# Side chains at the interface of a minibinder and YncA

The target is the L-amino acid N-acyltransferase YncA from Actinomycetes.

Target sequence: MTNEHAPAIEETPAAPAQYVIRAATAEDATGIAEAHVSSWQTAYRGLLPQALLDGLSVERRTVQWQRDIHSGNFDVHVATDPAGHVGGFIATGRSRDDDTAETVGELIAIYLRPQLWSLGLGGRLHAAGIAGLATRFEQATLWVLDGNARSRAFYERQGWQPDGTVKRNTIGDAEVVEVRYRRRFDGHAQNA

Starting binder: MLEFLDNPDYYGANYNIEKVKIGDEEYYDVKGTAFHKDGEKKSKRALVPVSELTDADFADLFDF

Every structure and binding outcome described here is computed, not measured.

## Strand and helix contacts

Assuming the binder acquires K19T, the complex is predicted to be about as stable as before. In the first strand, K19 rests against target T170 and hydrogen-bonds to it through the backbone. Threonine keeps that bond and trades the packing for a side-chain hydrogen bond, apparently an even exchange. The starting design remains the incumbent.

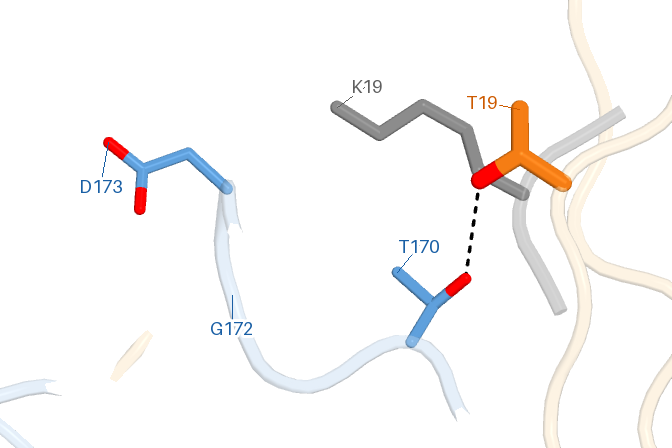
K19T near target T170, G172 and D173, with the old side chain gray, the new one orange and target residues blue. Throughout, dashed lines are the polar contacts of just the one model drawn; the text counts only contacts that most of the models share.

Carrying D60E, the binder matches the incumbent in predicted affinity. The helix residue D60 forms a salt bridge with target R60, whereas the longer glutamate finds no lasting partner. Keeping a negative charge nearby may be enough. The incumbent stays.

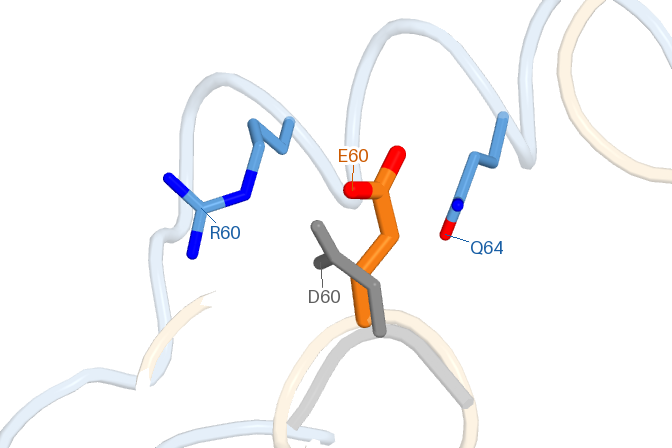
D60E with target R60 and Q64.

For F35W, the prediction is essentially no change in affinity. F35, in the second strand, lies against target R94 and R96. Tryptophan retains only R94, and hydrogen bonds elsewhere rearrange. Either aromatic ring seems an adequate partner for arginine, and phenylalanine is kept.

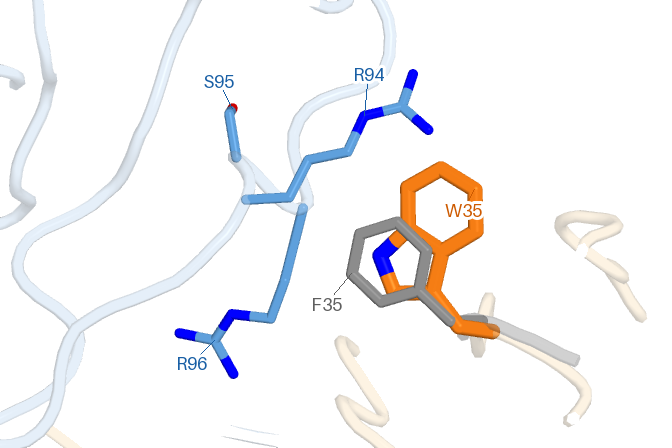
F35W with target R94, S95 and R96.

The interface after F35V is modelled as less stable. Valine only grazes target R94, and the binder's F64 moves from target W65 and I108 to W40, Y44 and L48. A short, branched side chain probably cannot replace a broad ring against the arginines, so the candidate is dropped.

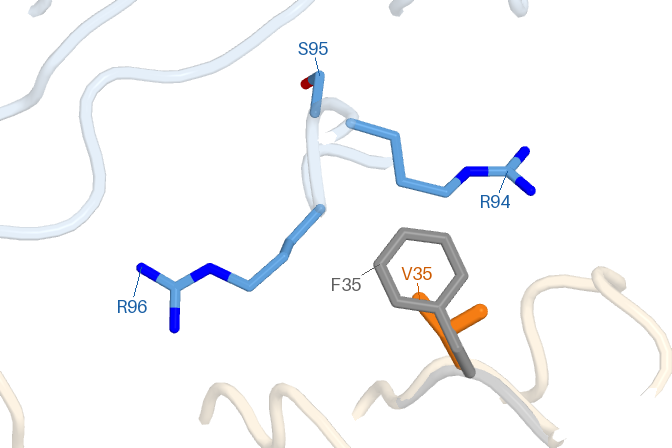
F35V with target R94, S95 and R96.

With A59V, the complex is expected to be as stable as before. In the helix, A59 makes a backbone hydrogen bond to target R61. Valine loses it but reaches target L52 and L56, and the hydrophobic contact may offset the loss. Alanine stays.

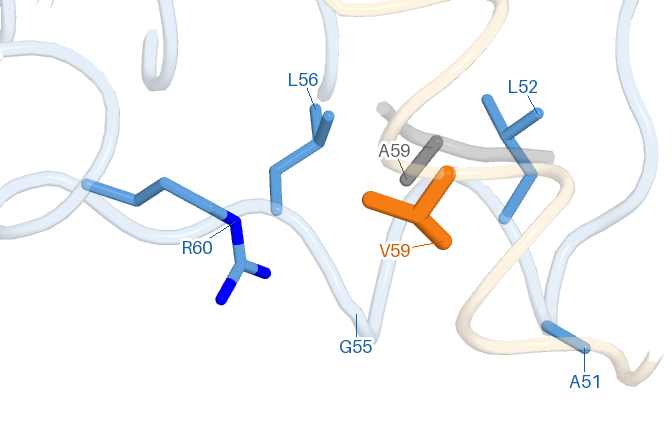
A59V with target A51, L52, G55, L56 and R60.

## Residues facing target F74 and R96

Carrying Y11L, the binder is predicted to bind far more weakly than the incumbent. The loop residue Y11 sits against target N73 and F74; with leucine, no reliable binding arrangement emerges. Hydrophobicity alone seems insufficient where tyrosine offers a flat ring and a hydroxyl. Y11 is retained.

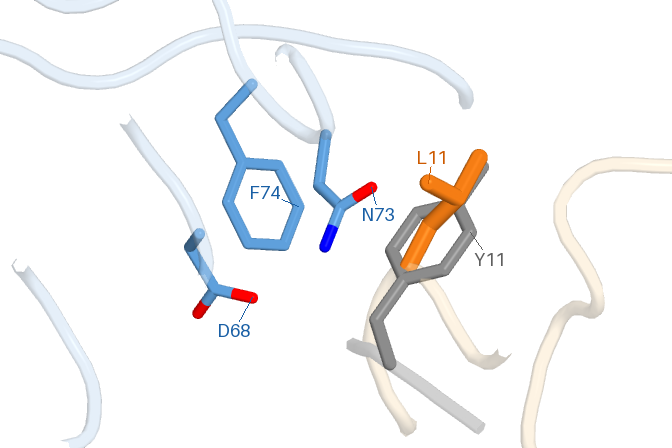
Y11L laid onto the earlier design's pose, with target D68, N73 and F74.

K41N brings a large predicted loss of affinity. From the third strand, K41 hydrogen-bonds to the backbone of target S95 and D97 and lies along R96. The candidate cannot be placed confidently on the target and is set aside. Asparagine is probably too short to reach that backbone, and it lacks lysine's charge.

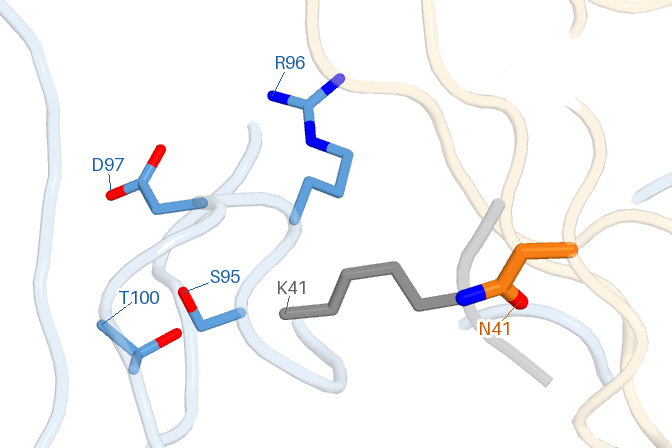
K41N laid onto the earlier design's pose, with target S95, R96, D97 and T100.

The interface after G12I is plausibly much less stable. The loop glycine only brushes target F74 and R96, yet isoleucine leaves the binder's position uncertain. Such slight contacts do not explain the result; the loop may need glycine's small size or backbone freedom. G12 stays.

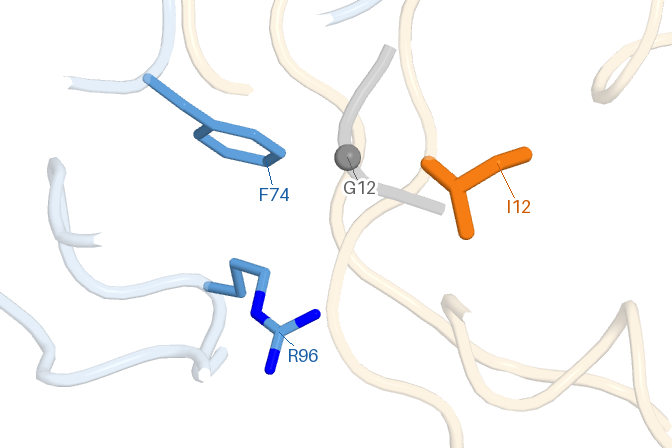
G12I with target F74 and R96.

## The helix, tail and first strand

Assuming the binder acquires D55F, the complex is predicted to be more stable. In the helix, D55 touches only target A51, while phenylalanine nestles among P49, A51, L52, I171 and G172. This largely nonpolar patch presumably suits a ring better than a carboxylate. The binder's K19 also gains a salt bridge to target D173 and its Y28 a hydrogen bond to the G172 backbone, although its F64 leaves target W65 and I108. This candidate becomes the incumbent.

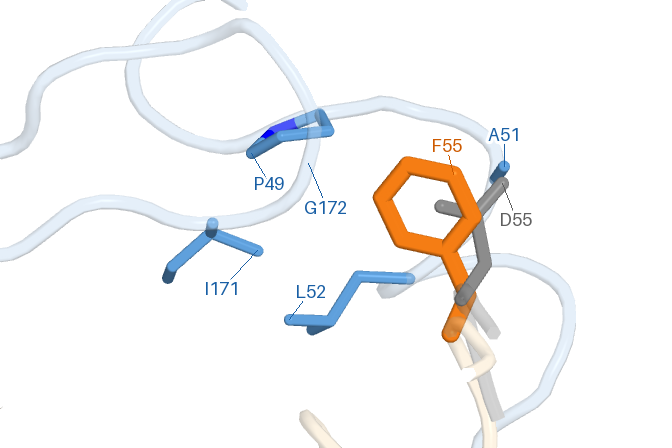
D55F with target P49, A51, L52, I171 and G172.

Carrying D60N, the binder forms a far weaker predicted interaction than the new incumbent. The salt bridge to target R60 disappears, asparagine makes no persistent contact, and the binder shifts on the target. Since glutamate also lost the bridge but was tolerated, the negative charge may matter more than the exact pairing, though that comparison preceded D55F. Aspartate is kept.

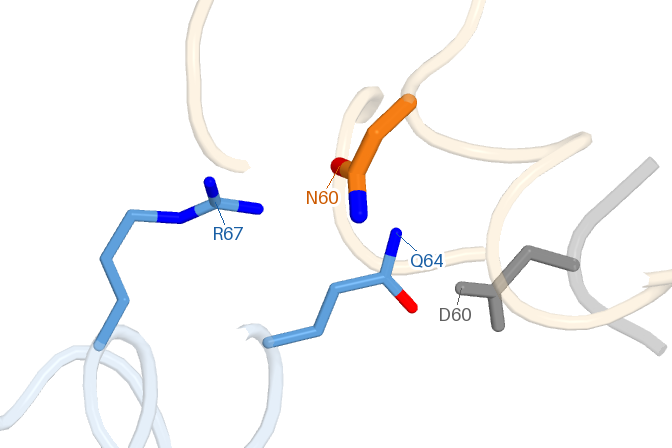
D60N with the old binder laid onto the new pose, showing target Q64 and R67.

For N14E, the computed outcome is a large loss of affinity. N14, in the first strand, rests against target R96, and glutamate yields no dependable model of the complex. An acid might seem a natural partner for arginine, but target D97 and D98 are also close and may repel it. The incumbent stands.

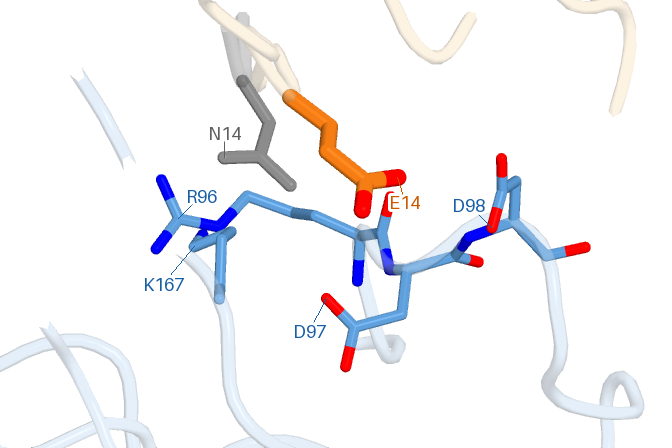
N14E laid onto the earlier design's pose, with target R96, D97, D98 and K167.

The interface after D63M is predicted to be more stable. In the C-terminal tail, D63 only skims target H36, W40, R61 and R96. Methionine settles against H36, V37, W40, L56 and R61, and its backbone hydrogen-bonds to R61 as the binder's A59 loses its own bond there. The neighbouring F64 gains contacts with target H36 and F74. A flexible, nonpolar chain probably fills this pocket better than a short, charged one. The candidate, carrying D55F/D63M, is now the incumbent.

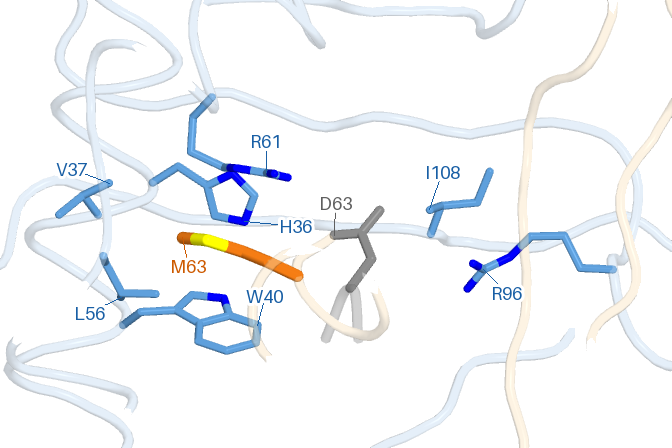
D63M with target H36, V37, W40, L56, R61, R96 and I108.

Given F62L, the complex should be about as stable as before, according to the prediction. The helix residue F62 lies against target N169 and I171, and leucine keeps only I171, with polar contacts both gained and lost elsewhere. Nonpolar contact with I171 may be all this position requires. F62 remains.

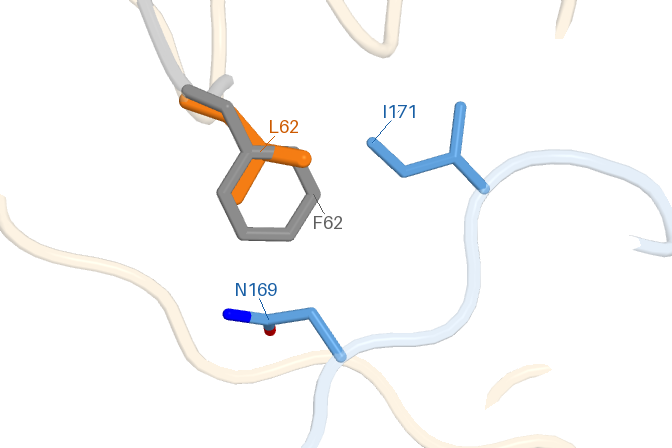
F62L with target N169 and I171.

## The strands and N-terminal loop

Carrying E25K, the binder equals the incumbent in modelled affinity. Neither side chain at this second-strand position stays in contact with the target, which probably explains why reversing the charge matters little. The substitution is not adopted.

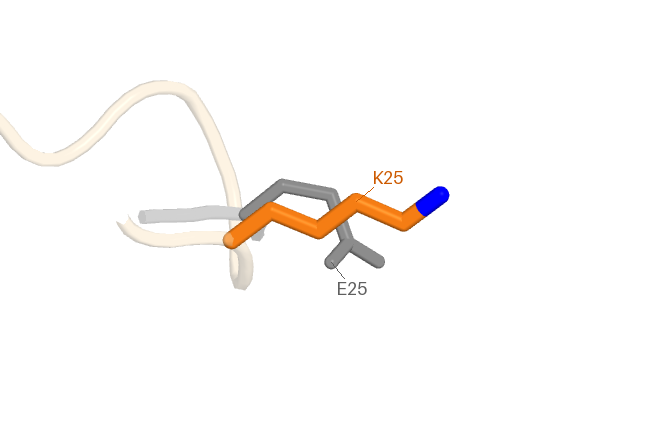
E25K, with no target residue close enough to be drawn.

Y11K gives a large drop in predicted affinity. The loop loses the tyrosine that covers target N73 and F74, and no convincing bound arrangement is found. Lysine and leucine differ in charge but both lack a ring, suggesting that the aromatic surface is what counts. Y11 is again kept.

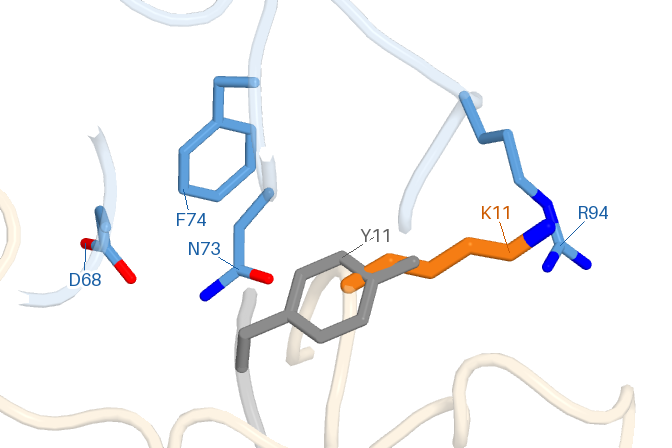
Y11K laid onto the earlier design's pose, with target D68, N73, F74 and R94.

The interface after I17N is plausibly less stable. In the first strand, I17 hydrogen-bonds through its backbone to target N169 and to the backbone of T170. Asparagine keeps the N169 bond but engages the T170 backbone with its side chain instead, and the binder's N16 loses its bonds to target R168 and N169. Isoleucine favors an extended strand and may hold this pairing in place better. The incumbent is unchanged.

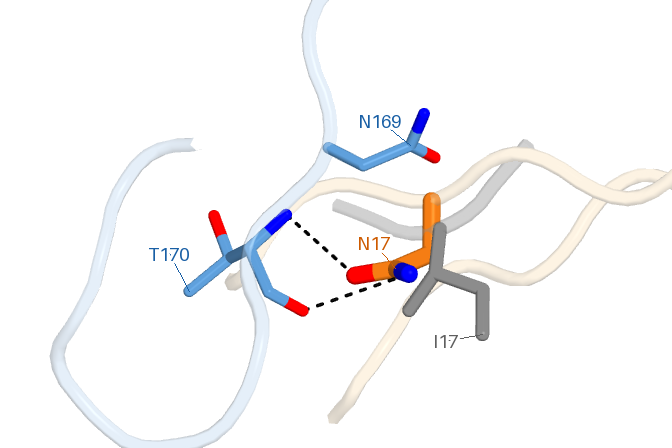
I17N with target N169 and T170.

## The resulting design

The best design carries D55F/D63M. Its modelled interface is confident, and its predicted binding is far better than that of the starting binder.

Final binder: MLEFLDNPDYYGANYNIEKVKIGDEEYYDVKGTAFHKDGEKKSKRALVPVSELTFADFADLFMF

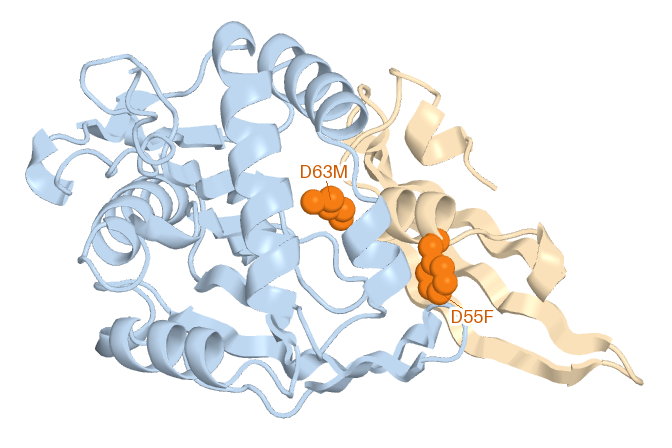
The whole final complex, with the target pale blue, the binder pale orange and side chains that differ from the start as orange spheres.

## What the target asks of a binder

The predictions favor nonpolar side chains in place of aspartate at two binder positions: phenylalanine at 55, against target P49, A51, L52 and I171, and methionine at 63, among target H36, V37, W40 and L56.

They also favor preserving the binder's Y11 against target N73 and F74, glycine at 12, and an aromatic ring at 35 beside target R94. On the polar side, they prefer a neutral N14 against target R96, the long K41 reaching the target D97 backbone, and an acid at 60 near target R60 and R61. Binder I17 appears to support the strand pairing with target N169 and T170.

Binder positions 19, 25, 59 and 62 tolerate the single alternative tried at each, without predicted gain. The changes to avoid, on this computed evidence, are losing the ring at 11 or 35, adding bulk at 12, placing an acid at 14, and introducing asparagine at 17, 41 or 60.